The starting design is a 120-residue nanobody modelled against the protein component of bacterial ribonuclease P, touching it with all three CDR loops and part of the framework. All structures and binding effects here are computed rather than measured.

Target: MTKTPLMLRAAKDFAALQHSDRSRSDRLLVARFVSNGLDRTRFGISTGRRVGGAVVRNRIRRRVREGLRALVPRFVPGWDVLLVVRPASSTASQAELAQALERLLHKGGALQGEGIPR

Starting nanobody: QVQLQESGGGLVQAGGSLRLSCAASGSISGLIFTDWDRQAPGKQRELVATIFSDGRIDYADSVKGRFTISRDNAKNTVYLQMNSLKPEDTAVYYCNAAIRISRNRARRYWGQGTQVTVSS

This is the structural model for those sequences.
Amino acid sequence: MTKTPLMLRAAKDFAALQHSDRSRSDRLLVARFVSNGLDRTRFGISTGRRVGGAVVRNRIRRRVREGLRALVPRFVPGWDVLLVVRPASSTASQAELAQALERLLHKGGALQGEGIPR
Amino acid sequence: QVQLQESGGGLVQAGGSLRLSCAASGSISGLIFTDWDRQAPGKQRELVATIFSDGRIDYADSVKGRFTISRDNAKNTVYLQMNSLKPEDTAVYYCNAAIRISRNRARRYWGQGTQVTVSS
Repeated sequence: MTKTPLMLRAAKDFAALQHSDRSRSDRLLVARFVSNGLDRTRFGISTGRRVGGAVVRNRIRRRVREGLRALVPRFVPGWDVLLVVRPASSTASQAELAQALERLLHKGGALQGEGIPR
Repeated sequence: QVQLQESGGGLVQAGGSLRLSCAASGSISGLIFTDWDRQAPGKQRELVATIFSDGRIDYADSVKGRFTISRDNAKNTVYLQMNSLKPEDTAVYYCNAAIRISRNRARRYWGQGTQVTVSS
């Protein structure tokens, strides 16, 4: 049974992440982390107009959510994470995107287990 | 099961120093990291400092250069040395730890908090 990552909804939760003091980034993504005090980890996905038009941005959000689904069992609880999609993601393969998600979440302390990138 | 107990809070004048302790009881094999968070009245909880099991350390920008996190493995205790304290540092400080409990599962444990009050 495939699990679905929890997504952020409230405007105040997104606002907290704009001022996060923990950040990790690579060519594809920026990940910002805030401790949320809950027994679960939640995600927000931000795309800017430099990523592309609405169709491109919606496709990339879907691809990010799919990459997160594979990692759900390994999330360390208690994080709100904002994933800011950088323009290079629009032309990245799904494998590259999944690897970036895994690496950044691991570096930020939101992912556990042996995640050796390809 | 892990229990965390903070200590070392108190009242201090601006410019002063305090050292907070976070003592862990129970098994901490599988420790991933220990955080210090803080929450002021009416404000959201914010991350202050992290020490990872491999020794990596992170600080919030607002405390860099003033606060130092460290770990004493013999005592299973993580410290937060807070120097050059400002009234804006007034908050309840919480420690928490992330611990791997199985190959693909982790848990977070939180202490009950210790009050730090910085008077001007």

Numbering is sequential along each chain, with no antibody scheme applied. The binder's D35 and D58 form salt bridges with target R22 and R24, respectively. Binder F33 and R108 lie against target V76 and W79, while CDR3 also hydrogen-bonds to target Q112. Each variant is compared with the parent sequence, meaning the best design so far.

Binder F52, in CDR2, rests on target G109. Does F52W strengthen binding?

Result: Yes, predicted binding is much stronger, and this variant becomes the parent sequence. Tryptophan keeps the G109 contact and reaches target R22 and G108 as well. Its larger ring probably covers more of the backbone that the glycines leave exposed, while offering the arginine an aromatic face.

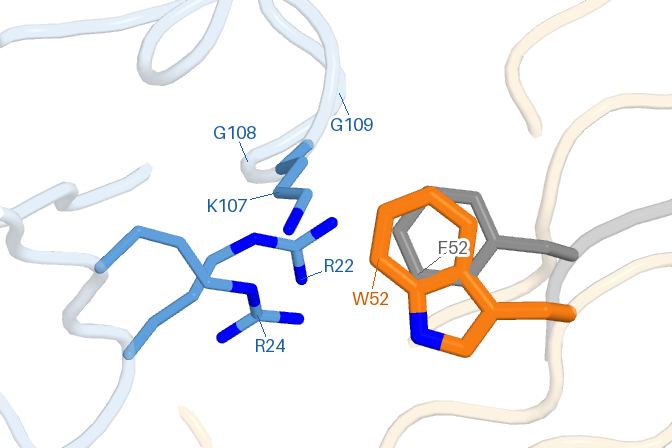
F52W beside target R22, G108 and G109, with the old side chain in gray, the new one in orange and target residues in blue. Throughout, dashed lines are the polar contacts of just the one model drawn; some don't hold up in repeat predictions, and the text doesn't count them.

Binder R107, in CDR3, only grazes target P77. Does the nanobody bind better with R107K?

Result: No, predicted binding is about the same, so the parent sequence stays. Lysine keeps the positive charge and the glancing contact. A salt bridge appears between binder R103 and target E114, without evident benefit.

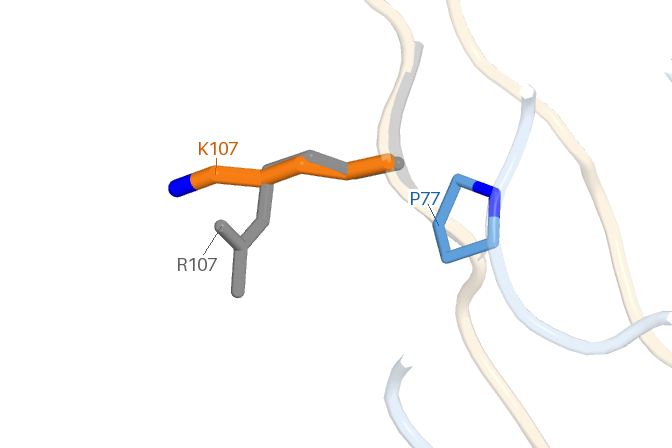
R107K beside target P77.

Binder W52 lies against target R22, G108 and G109, while N96 in CDR3 brushes target S35. Is there any benefit from W52H with N96T?

Result: None. The pair is a large predicted liability and is dropped. No reliable binding pose emerges. Histidine may cover too little surface, but the two effects cannot be separated.

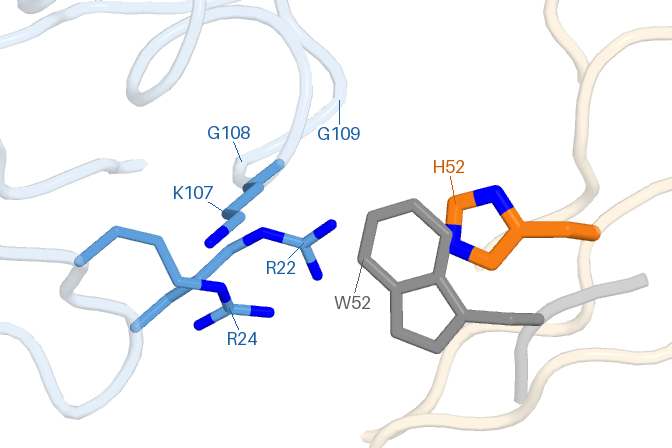
W52H near target R22, G108 and G109.

In the parent sequence, F33 of CDR1 sits against target W79 and G109. What is the expected effect of F33H?

Result: It is expected to diminish binding greatly. The nanobody cannot be placed with confidence, which suggests that a smaller, more polar ring suits this hydrophobic spot poorly.

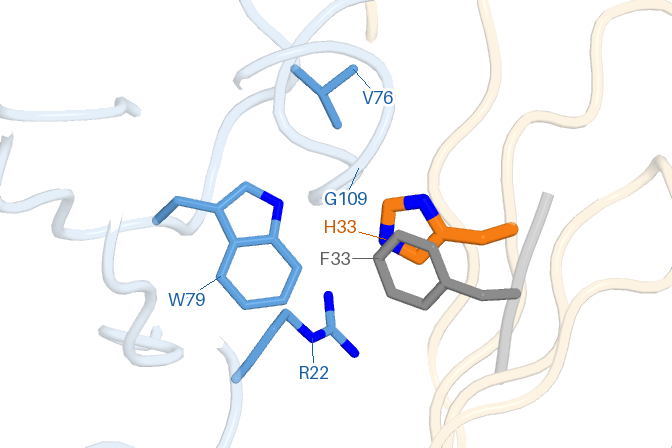
F33H near target V76, W79 and G109.

Binder R108, in CDR3, hydrogen-bonds to target S35 and the backbone of P77 and G78, and lies along V76, P77 and W79. Does R108K reduce binding?

Result: Yes, predicted binding falls sharply, and the pose becomes uncertain. Lysine preserves the charge, so the loss probably reflects arginine's flat guanidinium group, which can donate hydrogen bonds in several directions at once.

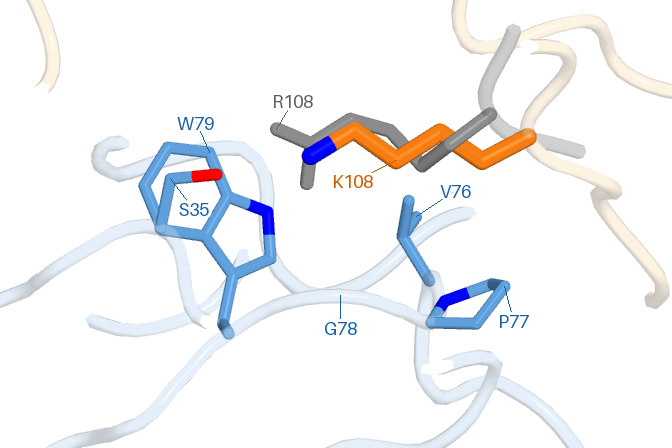
R108K with target S35, V76, P77, G78 and W79.

In CDR1, binder I32 touches target Q112, and D35 pairs with target R22. Does I32T with D35E strengthen binding?

Result: No, computed binding gets much weaker, with no dependable pose. The longer glutamate may misalign the salt bridge, or threonine may give up useful packing. Neither substitution is tested alone.

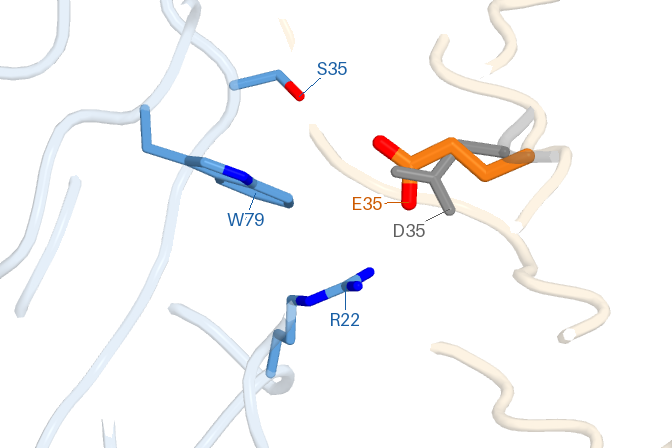
D35E overlaid on the earlier pose, near target R22, S35 and W79.

Binder F33 and W52 both touch target G109, with F33 also on W79 and W52 on R22 and G108. Does the nanobody bind better with F33R and W52F?

Result: No, it is predicted to bind far worse, and no convincing pose is found. W52F undoes the earlier gain, while F33R puts a charge at a hydrophobic contact. Both could contribute.

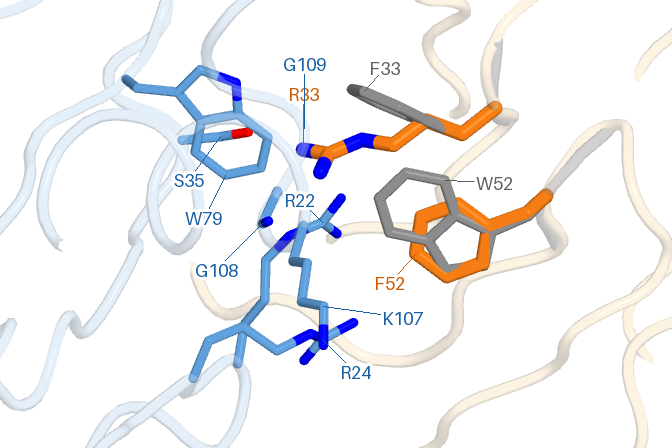
F33R and W52F overlaid on the earlier pose, near target R22, W79, G108 and G109.

Binder R108 ties target S35 to the stretch from V76 to W79. Is there any benefit from R108N?

Result: None. It is a severe predicted liability that leaves the pose unresolved. Asparagine can form hydrogen bonds, but is probably too short to reach the same partners. Like lysine, it lacks the guanidinium group.

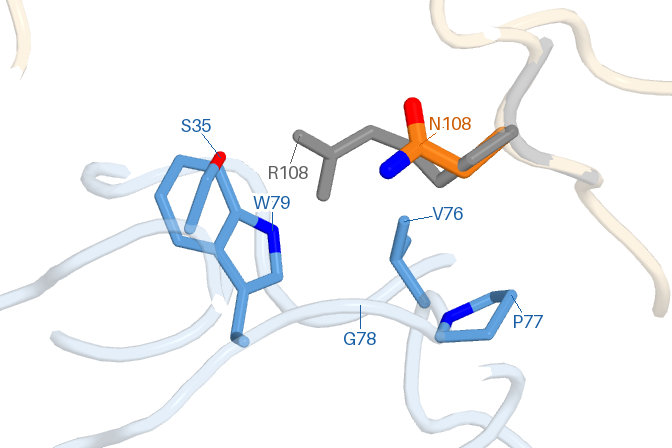
R108N overlaid on the earlier pose, near target S35, P77, G78 and W79.

The ring of binder F33 meets target W79 and G109. What should we expect from F33G?

Result: Binding is expected to be much weaker. There is no trustworthy pose to inspect, but removing the side chain likely leaves a gap and may loosen the backbone.

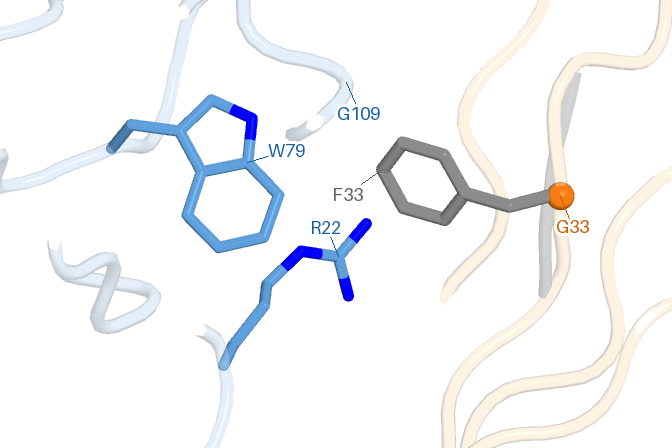
F33G overlaid on the earlier pose, near target R22, W79 and G109.

Binder W52 spans target R22, G108 and G109. Does W52R reduce binding?

Result: Yes, modelled binding drops steeply, with no clear placement on the target. Arginine may repel target R22, and it lacks the broad double ring that seems to favor tryptophan here.

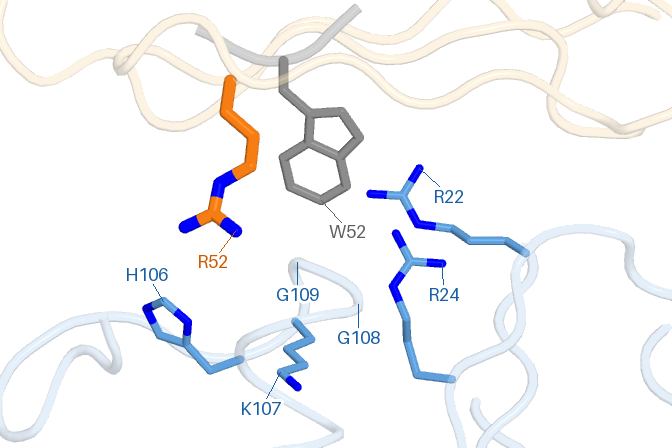
W52R near target R22, R24, G108 and G109.

Binder F33 gives target W79 and G109 a nonpolar surface to lean on. Does F33V strengthen binding?

Result: No, predicted binding is far weaker, and the pose is in doubt. Valine is hydrophobic but short and branched, so it probably cannot fill the ring's space.

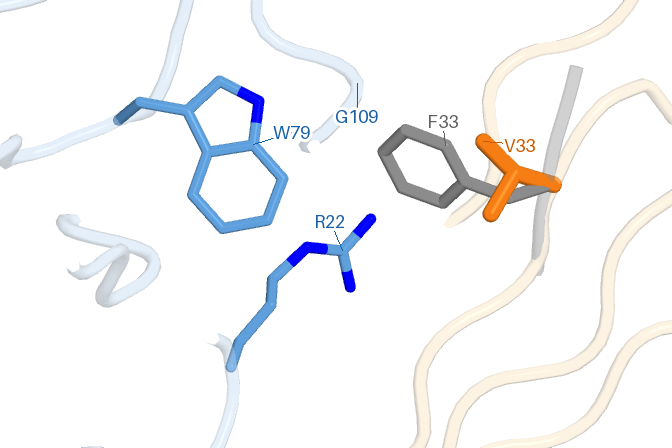
F33V overlaid on the earlier pose, near target R22, W79 and G109.

In the parent sequence, which still carries only F52W, CDR3 residues R100 and R107 just skim target Q112 and P77, respectively. Does the nanobody bind better with R100N and R107K?

Result: Yes, predicted binding is better, and both substitutions join the parent sequence. N100 hydrogen-bonds to target Q112, as do the backbones of binder S102 and R105, while K107 still only skims P77. Binder N104 moves from target R74 to P73, and binder I32 loses its contact with Q112. Since R107K alone was neutral, R100N is the likelier cause, though the two may cooperate. The shorter side chain may let the loop settle around Q112.

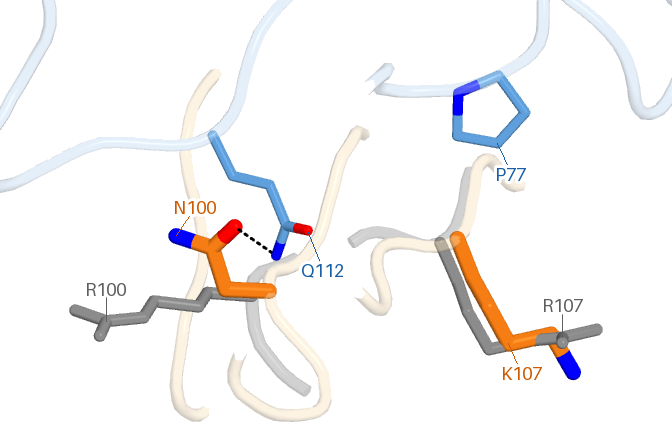
R100N and R107K with target P77 and Q112.

Binder S53, in CDR2, makes no consistent contact with the target. Is there any benefit from S53D?

Result: No predicted benefit and no harm, so the parent sequence is unchanged. Aspartate finds no steady partner either, which may explain the tolerance. Binder R56 comes close to the likewise positive target R24.

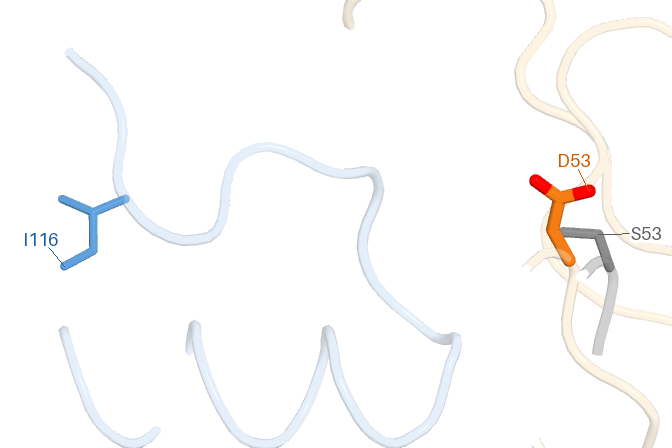
S53D with target I116.

Binder R103, in CDR3, makes only light contact with target Q112. What is the expected effect of R103D?

Result: It is expected to diminish binding. Aspartate touches Q112 just as lightly, but binder N104 loses its packing against target P73. Reversing the charge may disturb the loop, though the residue's own contacts do not explain the loss.

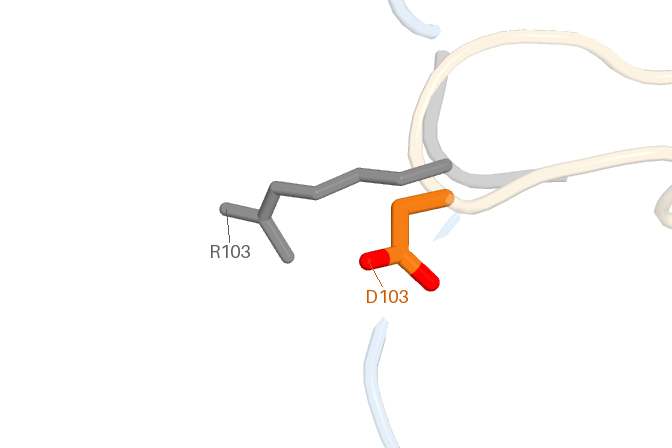
R103D, with no target residue close enough to draw.

Binder F33 still rests on target W79 and G109. Does F33L reduce binding?

Result: Yes, predicted binding is greatly reduced. Leucine touches target V76 instead, and the pose shifts. Binder D35 and W52 both lose their hold on target R22, and new contacts from binder I32 to target Q112 and binder R56 to target H106 do not compensate. The flat phenyl ring appears to help align the wider interface.

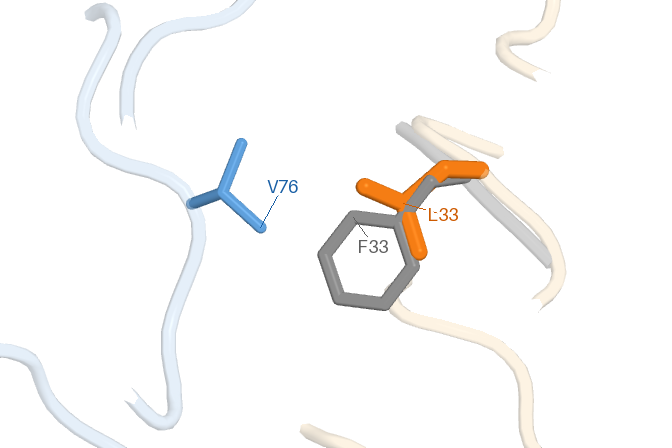
F33L beside target V76, with the old binder overlaid on the new pose.

Binder R105, in CDR3, hydrogen-bonds to target Q112 through its backbone. Does R105H strengthen binding?

Result: Yes, it strengthens predicted binding and is carried forward. Histidine keeps that bond, and a new one links the backbones of binder R103 and target P117. The gain may therefore be indirect, arising from the loop's shape.

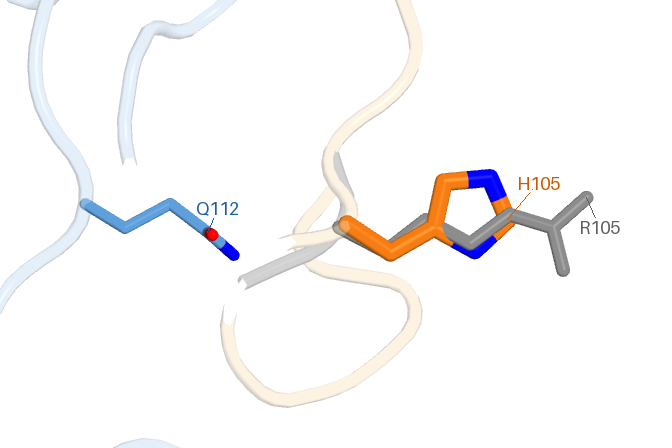
R105H beside target Q112.

The best design overall carries F52W, R100N, R105H and R107K. It is predicted to bind far better than the start, with a confidently modelled interface.

Final nanobody: QVQLQESGGGLVQAGGSLRLSCAASGSISGLIFTDWDRQAPGKQRELVATIWSDGRIDYADSVKGRFTISRDNAKNTVYLQMNSLKPEDTAVYYCNAAINISRNHAKRYWGQGTQVTVSS

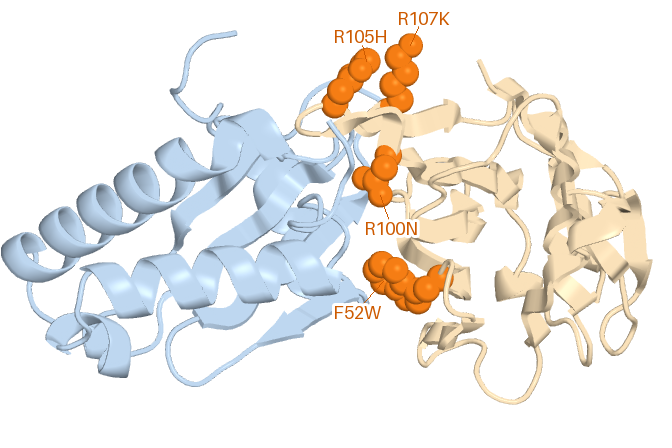
The final complex, with the target in pale blue, the binder in pale orange and side chains that differ from the start as orange spheres.

Against this target, the predictions favor three binder anchors: phenylalanine at 33 on target W79 and G109, tryptophan at 52 across target R22, G108 and G109, and arginine at 108 bonding to target S35 and the P77 and G78 backbone. The best design also keeps binder D35 and D58 paired with target R22 and R24, although neither is tested alone. In CDR3, the favored loop has asparagine at 100 and histidine at 105, and surrounds target Q112 with hydrogen bonds, mostly from its backbone.

Binder positions 53 and 107 tolerate the substitutions tried. The predictions argue against aspartate at 103 and, above all, against smaller, aliphatic or polar replacements for the two aromatic anchors, or giving up R108, even for lysine.